# Shaping a nanobody against Rickettsia conorii RC1301

The target was RC1301, a UPF0235 family protein from Rickettsia conorii.

Target sequence: MDKFYNYNSSSHQALLSFKVKPNSKQNLISNFVIINNIPYLKLSIKAIPEQGKANEEIINYLAKEWKLSRSNIEIIKGHTHSLKTILIKNINEDYLNLIINSYIK

Starting nanobody (VHH): EVQLVESGGGLVQPGRSLTLSCAASGFTVSDYAIGWYRQAPGKQRELVAAILNRLILYADSVKGRFTISRDNAKNSIYLQMNSLRPEDTALYYCARLRYTDSGFHAVWGQGTQVTVSS

Folding the sequences together gives this model.
Amino acid sequence: MDKFYNYNSSSHQALLSFKVKPNSKQNLISNFVIINNIPYLKLSIKAIPEQGKANEEIINYLAKEWKLSRSNIEIIKGHTHSLKTILIKNINEDYLNLIINSYIK
Amino acid sequence: EVQLVESGGGLVQPGRSLTLSCAASGFTVSDYAIGWYRQAPGKQRELVAAILNRLILYADSVKGRFTISRDNAKNSIYLQMNSLRPEDTALYYCARLRYTDSGFHAVWGQGTQVTVSS
């Protein structure tokens, strides 16, 4: 199975890679793109790329879109970069598969 | 009280179709991920299809044959099963899938039996 995410079953945590485009017309998750053999989920965000605003909108959008608690979503790498790593805590792998596989073409 | 009631199961011949219904009460179906699971004798319960907002997932074994849908006005979830095969024989469950700060929780219906046989 191709790895579109990293899941740790001992801690019930997932790592997802995103390619973020700020200052877009709408908040939208589209599909994966492969960059240097790493799958990144493409994410458009309306917020301008001002420190903190785009990142908070990302967390708000993912929580709403995926019906997750905001407190369980954390950007852990790429706070000021378009390529971000996001940690999702306390997630069931079946639920994660529902989310991620819906974006795989 | 949160309840999920499945209906529409039965005995059918291979190649035929069935529609399963899941009537929900005590919550709004559009607020949660809802899944159809099945369990064949001697096997573990497996996800068949799920819907979360506009996201839809199918198990590979049913992709192209089964369709999940949601009717918010009737607070119901459906599973249209086409081109049924003997290996689709199972007890089918509707489940409300909930993700909270404390983890993942599921509320299950009682199930509806689907039997595909000559």

The site joined two helical stretches of the target, around Trp66 and from Asp94 to Tyr103, with their neighbouring loops. It offered hydrophobic side chains such as Tyr95, Leu98 and Ile99, charges at Glu65 and Lys67, and a polar loop bearing Ser69, Ser71 and Asn72.

All structures and binding outcomes here were predicted by a model, and none was measured. Each mutant was built from the best design so far, the incumbent, and compared with it. Mutations always refer to the binder, and numbering is sequential along each chain rather than by an antibody scheme.

## Mutant 1: A50F/L55A

In the binder's CDR2, Ala50 rested on target Leu98, and Leu55 on target Tyr103. Weaker binding was computed for A50F/L55A. No reliable pose emerged, so crowding at position 50 and lost packing at 55 were only possible explanations.

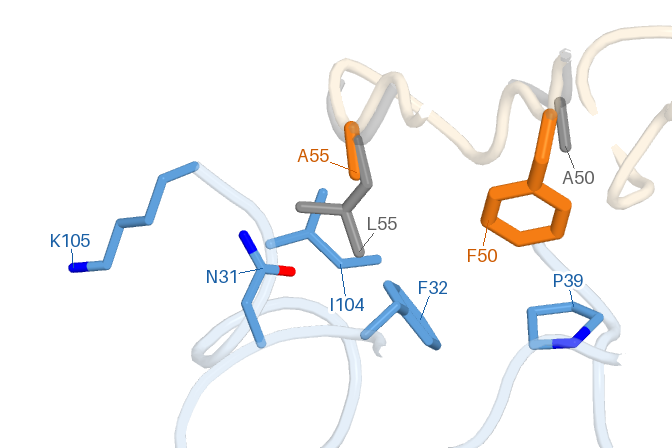
L55A and A50F near target Asn31, Phe32 and Ile104, with the old binder overlaid on the new pose, old side chains gray, new ones orange and target residues blue. The close-ups each come from a single predicted structure, whose polar contacts are dashed; some don't hold up in repeat predictions, and the text doesn't count them.

## Mutant 2: A33M/D101Q

Binder Ala33 in CDR1 lay against target Tyr95, while Asp101 in CDR3 hydrogen-bonded to target Ser69, Ser71 and, through its backbone, Asn90. For predicted binding, A33M/D101Q was about neutral, and the incumbent stayed. The pose was too uncertain to explain this tolerance.

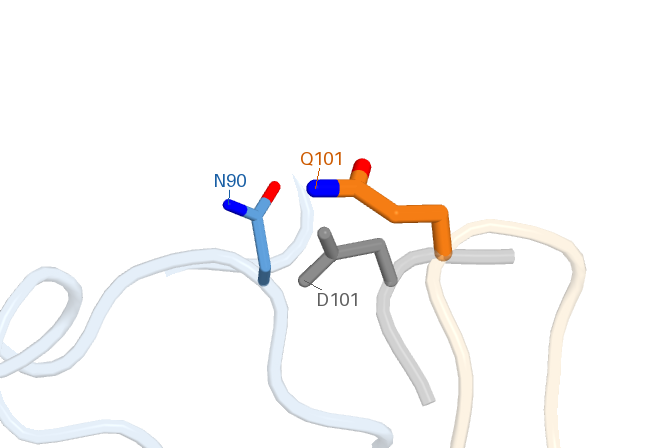
D101Q near target Asn90, with the old binder overlaid on the new pose.

## Mutant 3: N53A/L55T

Binder Asn53 hydrogen-bonded to the backbone of target Glu65, and Leu55 met target Tyr103. Following N53A/L55T, the binder was predicted to bind more weakly. Its placement was unclear, but losing either the amide or the hydrophobic bulk could have been responsible.

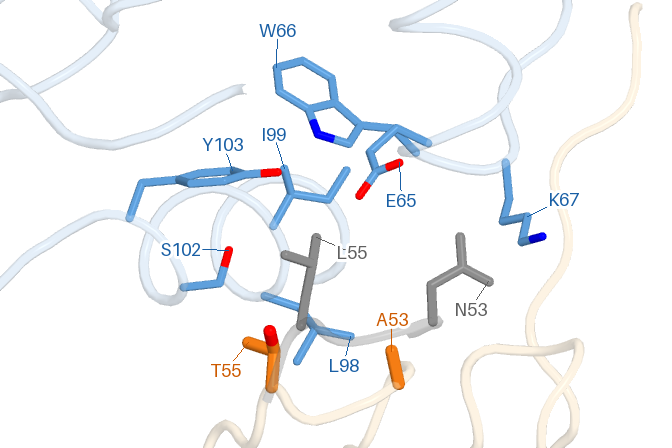
L55T and N53A with target Glu65, Trp66 and Tyr103.

## Mutant 4: S30Q/L52V/D101L

Binder Ser30 grazed target Lys67, Leu52 sat among target Trp66, Lys67, Tyr95 and Ile99, and Asp101 bonded to the target's polar loop. With S30Q/L52V/D101L, the modelled hold was essentially unchanged, and the mutations were not kept. No dependable structure showed why.

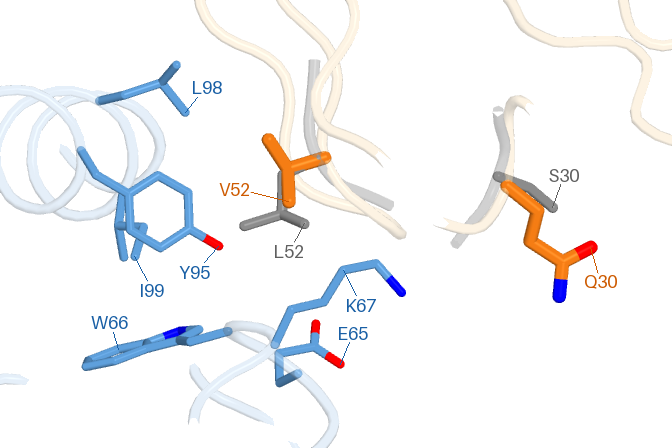
L52V and S30Q with target Trp66, Lys67, Tyr95 and Ile99.

## Mutant 5: A50V/D101L

Binder Ala50 touched target Leu98, and Asp101 engaged target Ser69 and Ser71. The computed result for A50V/D101L was weaker binding, with an uncertain pose. Since D101L had also appeared in a neutral mutant, suspicion fell on the added bulk at position 50.

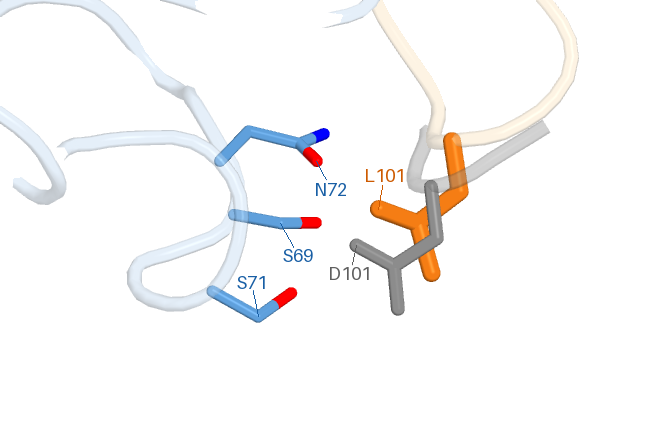
D101L with target Ser69, Ser71 and Asn72.

## Mutant 6: S30D/R54N

Binder Ser30 brushed target Lys67, and Arg54 formed a salt bridge with target Glu65. S30D/R54N was roughly neutral for predicted binding and was set aside. Asp30 remained peripheral, Asn54 had no steady partner, and binder Leu52 left target Tyr95. The salt bridge may have been worth little, as is common when water competes for charges.

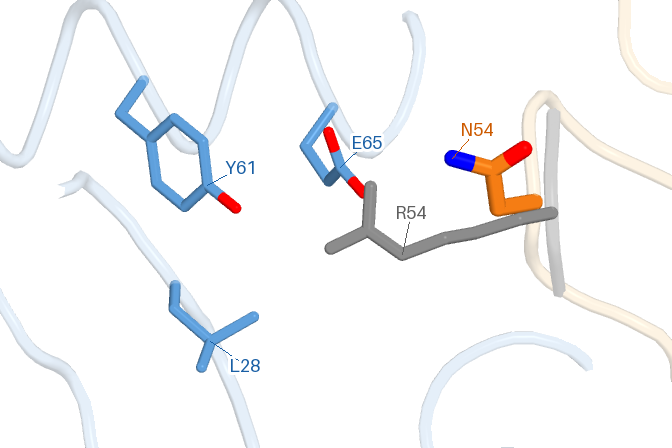
R54N with target Leu28, Tyr61 and Glu65.

## Mutant 7: L52Y/N53Y/L57K

Binder Leu52 nestled by target Trp66 and Tyr95, Asn53 bonded to target Glu65, and Leu57 lay on target Leu98 and Asn101. After L52Y/N53Y/L57K, the binder was expected to bind more weakly. No pose was trustworthy, though bulky rings or a charge beside hydrophobic surface might have fitted poorly.

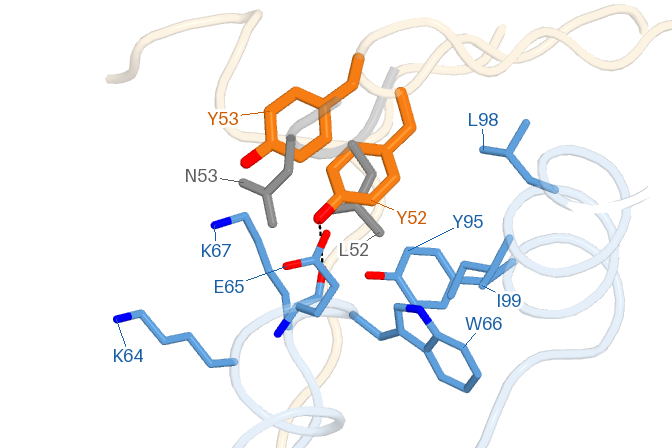
L52Y and N53Y with target Glu65, Trp66, Lys67 and Tyr95.

## Mutant 8: L55M/I56F

Binder Leu55 leaned on target Tyr103, while Ile56 scarcely reached target Ser102. With L55M/I56F, the predicted hold tightened, and this mutant became the incumbent. Met55 settled against target Trp66, Ile99 and Ser102, whereas Phe56 only skimmed target Leu98. Binder Leu47 and Leu57 gained packing with target Asp94 and Asn97, respectively. Methionine's longer reach seemed the likelier cause, although neither mutation was tested alone.

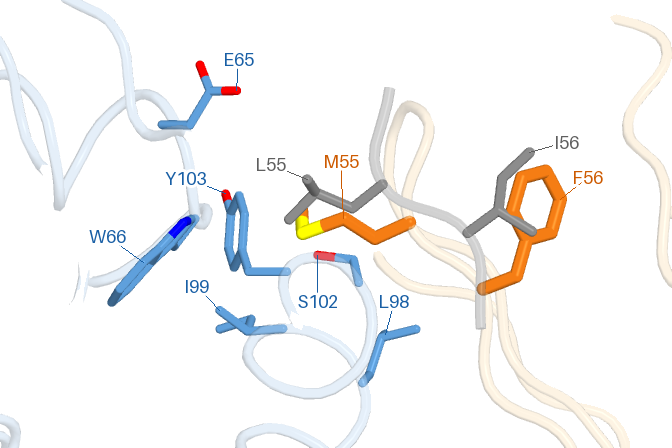
L55M and I56F with target Trp66, Leu98, Ile99 and Ser102.

## Mutant 9: M55V/T100Q

Binder Met55 covered target Trp66, Ile99 and Ser102, and the backbone of Thr100 bonded to target Asn72. Much weaker binding was computed for M55V/T100Q. The pose was unresolved. Short, branched valine plausibly could not span the patch, but Gln100 may have shared the blame.

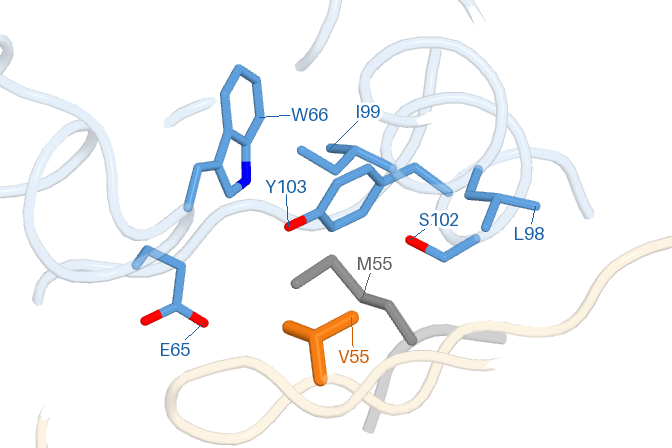
M55V with target Trp66, Ile99 and Ser102.

## Mutant 10: L57D/F104Y

Binder Leu57 lay along target Asn97, Leu98 and Asn101, and Phe104 against target Asn92. For predicted binding, L57D/F104Y was detrimental. Asp57 added a hydrogen bond to target Asn101 but left Asn97, Tyr104 found no steady contact, and binder Tyr99 lost some packing. New polar bonds apparently did not repay the lost packing or the cost of desolvating aspartate.

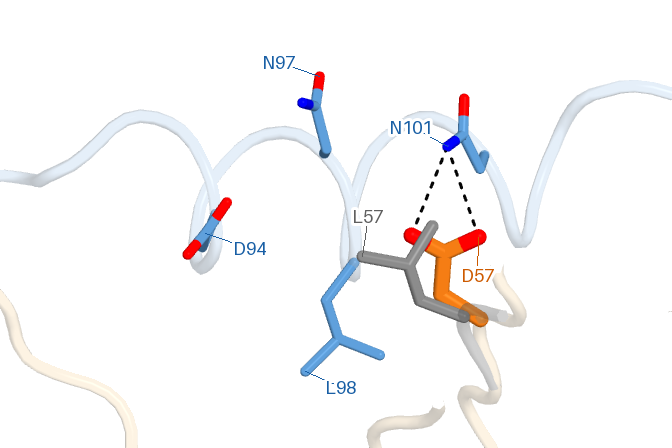
L57D with target Asn97, Leu98 and Asn101.

## Mutant 11: M55F/Y99H/S102D

Binder Met55 occupied the patch around target Ile99, Tyr99 contacted target Leu68, Asn90, Ile91 and Tyr95, and the binder's own Ser102 had no steady partner. Following M55F/Y99H/S102D, the binder was predicted to bind far more strongly, and all three mutations were carried forward.

Phe55 spread across target Trp66, Leu98, Ile99, Ser102 and Tyr103. His99 retained most of the tyrosine's packing and hydrogen-bonded to the backbone of target Asn92, while Asp102 merely grazed target Asn90. The backbone of binder Phe56 also bonded to target Asn101. Broader hydrophobic coverage and the histidine's bond probably helped, but their shares could not be separated.

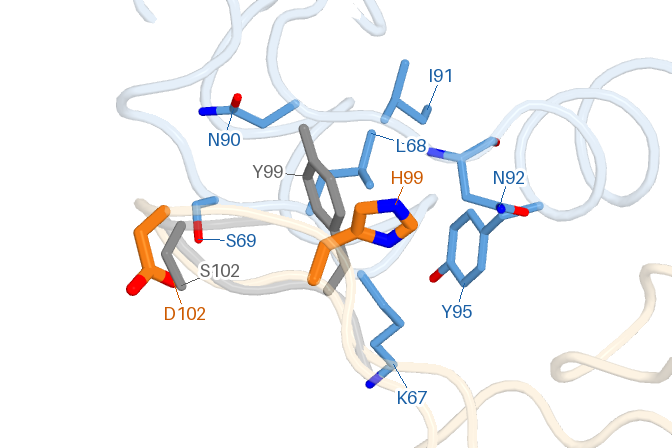
Y99H and S102D with target Leu68, Asn90, Ile91, Asn92 and Tyr95.

## Mutant 12: A50H/F55W/L97F

Binder Ala50 met target Leu98, Phe55 covered the hydrophobic patch, and Leu97 rested on target Tyr95. With A50H/F55W/L97F, the modelled hold loosened greatly. His50 made only glancing contact, Trp55 lay on target Glu65, Trp66 and Tyr103, and Phe97 moved to target Asn92. Enlarging all three side chains likely disturbed the fit against the target's Tyr95 and Leu98.

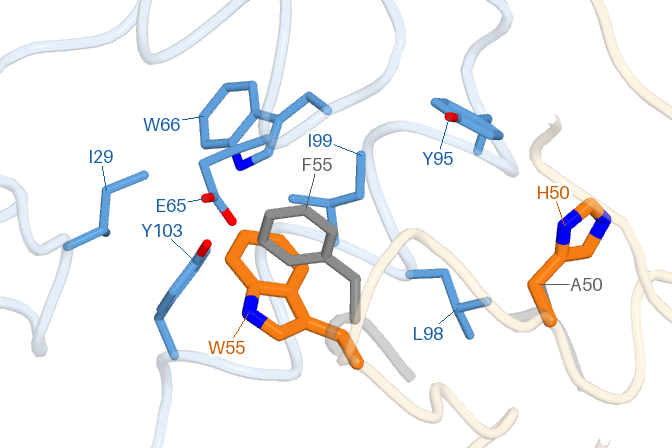
F55W and A50H near target Trp66, Tyr95, Leu98 and Tyr103, with the old binder overlaid on the new pose.

## Mutant 13: F55L/L57F

Binder Phe55 spanned target Trp66 and the helix face around Ile99, with Leu57 alongside on target Asn97, Leu98 and Asn101. Computed binding was weaker for F55L/L57F. Leu55 reached only target Ser102 and Tyr103, Phe57 missed target Asn97, and binder His99 lost its hydrogen bond. A ring at 57 seemed no substitute for one at 55.

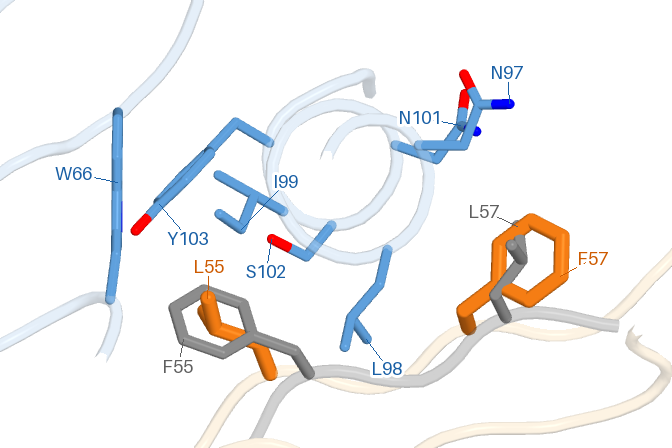
F55L and L57F with target Leu98, Asn101, Ser102 and Tyr103.

## Mutant 14: A33L/L57Y/D101N

Binder Ala33 touched target Tyr95, Leu57 flanked target Leu98, and Asp101 bonded to target Ser69, Ser71, Asn72 and Asn90. A33L/L57Y/D101N was severely detrimental to predicted binding. Without a reliable pose the cause stayed open, especially as positions 33 and 101 had tolerated other changes earlier.

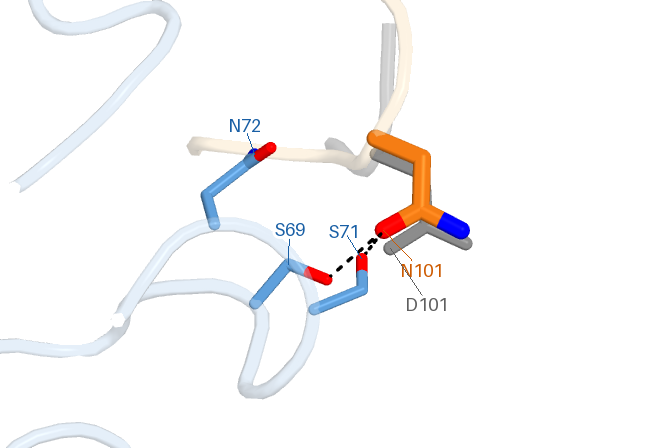
D101N with target Ser69, Ser71 and Asn72.

## Mutant 15: F56I/F104Y

The backbone of binder Phe56 bonded to target Asn101, and Phe104 pressed against target Asn92. After F56I/F104Y, the binder was expected to bind more weakly. Both new residues made only marginal contact. Despite some gains elsewhere, binder Leu97 left target Tyr95, and His99 lost its contacts with target Ile91 and Asn92. As in mutant 10, the added hydroxyl may have unsettled CDR3.

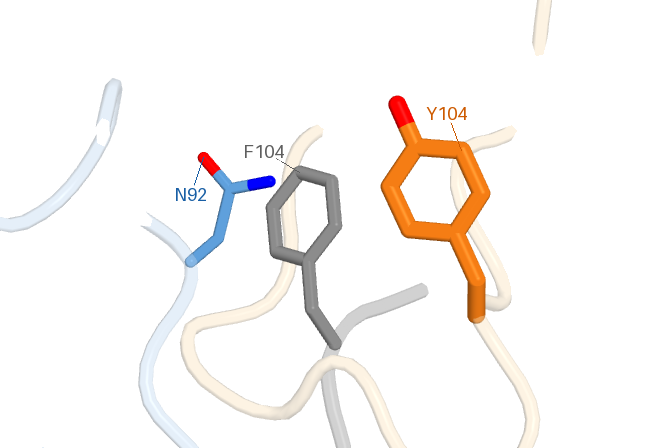
F104Y near target Asn92, with the old binder overlaid on the new pose.

## Mutant 16: F56I/L57Y

Binder Phe56 held its backbone bond to target Asn101, while Leu57 contacted target Asn97, Leu98 and Asn101. With F56I/L57Y, the predicted hold was about unchanged, so the incumbent remained. Ile56 lacked the bond, but Tyr57 kept leucine's partners. This suggested that L57Y alone did not explain mutant 14.

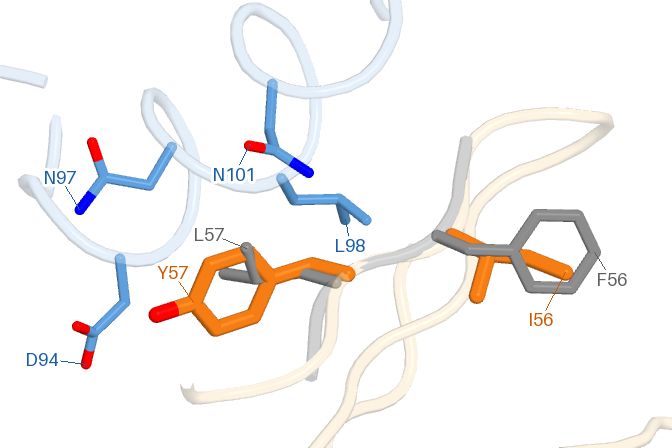
L57Y and F56I with target Asn97, Leu98 and Asn101.

## Mutant 17: N53E/F56I

Binder Asn53 by now only brushed target Lys67, and Phe56 bonded through its backbone to target Asn101. Slightly tighter binding was computed for N53E/F56I, which became the incumbent. Glu53 lay against target Lys67 in a salt bridge, and binder Tyr37 hydrogen-bonded to target Asp94. The charge pairing perhaps just outweighed the loss of the backbone bond and of Phe55's contact with target Trp66.

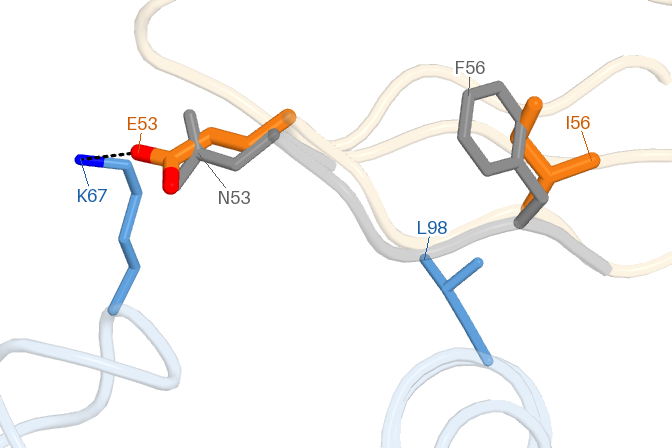
F56I and N53E with target Lys67 and Leu98.

## Mutant 18: F55L/L57D

Binder Phe55 covered target Leu98, Ile99, Ser102 and Tyr103, and Leu57 met target Asn97, Leu98 and Asn101. As far as predicted binding went, F55L/L57D was detrimental. Leu55 fell short of target Leu98, Asp57 traded packing with target Asn97 for a hydrogen bond to Asn101, and binder His99 lost its bond. Reduced hydrophobic coverage was again the likely cost.

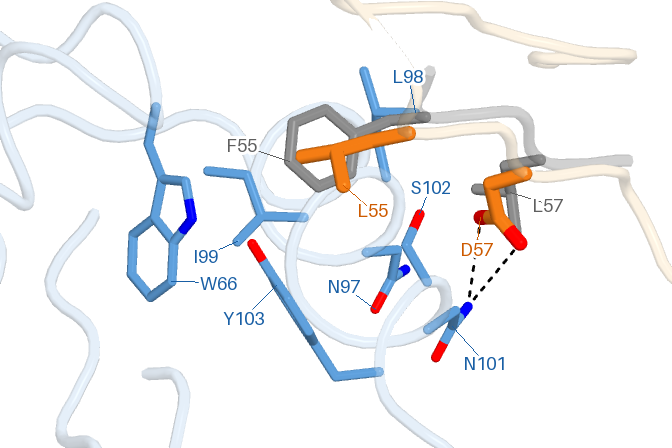
F55L and L57D with target Asn97, Leu98, Ile99 and Asn101.

## The final design and what the target wanted

Mutant 17 was the overall best, with far better predicted binding than the start. It carried N53E/L55F/Y99H/S102D, position 56 having returned to isoleucine.

Final sequence: EVQLVESGGGLVQPGRSLTLSCAASGFTVSDYAIGWYRQAPGKQRELVAAILERFILYADSVKGRFTISRDNAKNSIYLQMNSLRPEDTALYYCARLRHTDDGFHAVWGQGTQVTVSS

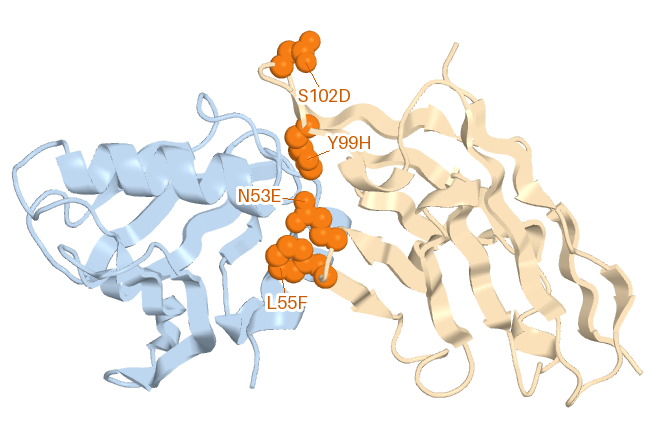
The whole final complex, with the target pale blue, the binder pale orange and side chains that differ from the start as orange spheres.

Because mutations always came in groups, preferences at single positions remained inferences. The predictions most consistently favored phenylalanine at binder position 55, covering target Leu98, Ile99, Ser102 and Tyr103. Along the same helix, they favored a small alanine at 50 and an uncharged packing residue at 57, either leucine or possibly tyrosine. Binder Ala33 and Leu97 rested on target Tyr95, while framework Tyr37 and Leu47 met target Asp94.

Around this core, the favored design paired binder Glu53 with target Lys67, placed His99 against target Leu68, Ile91 and Tyr95 with a bond to the backbone of Asn92, and kept Phe104 on that same asparagine. Binder Asp101 bonded to the target's polar loop and Arg54 to target Glu65, though both had been replaced in neutral mutants.

The predictions disfavored combinations that enlarged binder position 50, put a charge at 57, added a hydroxyl at 104, or gave position 55 either a short side chain or the bulk of tryptophan.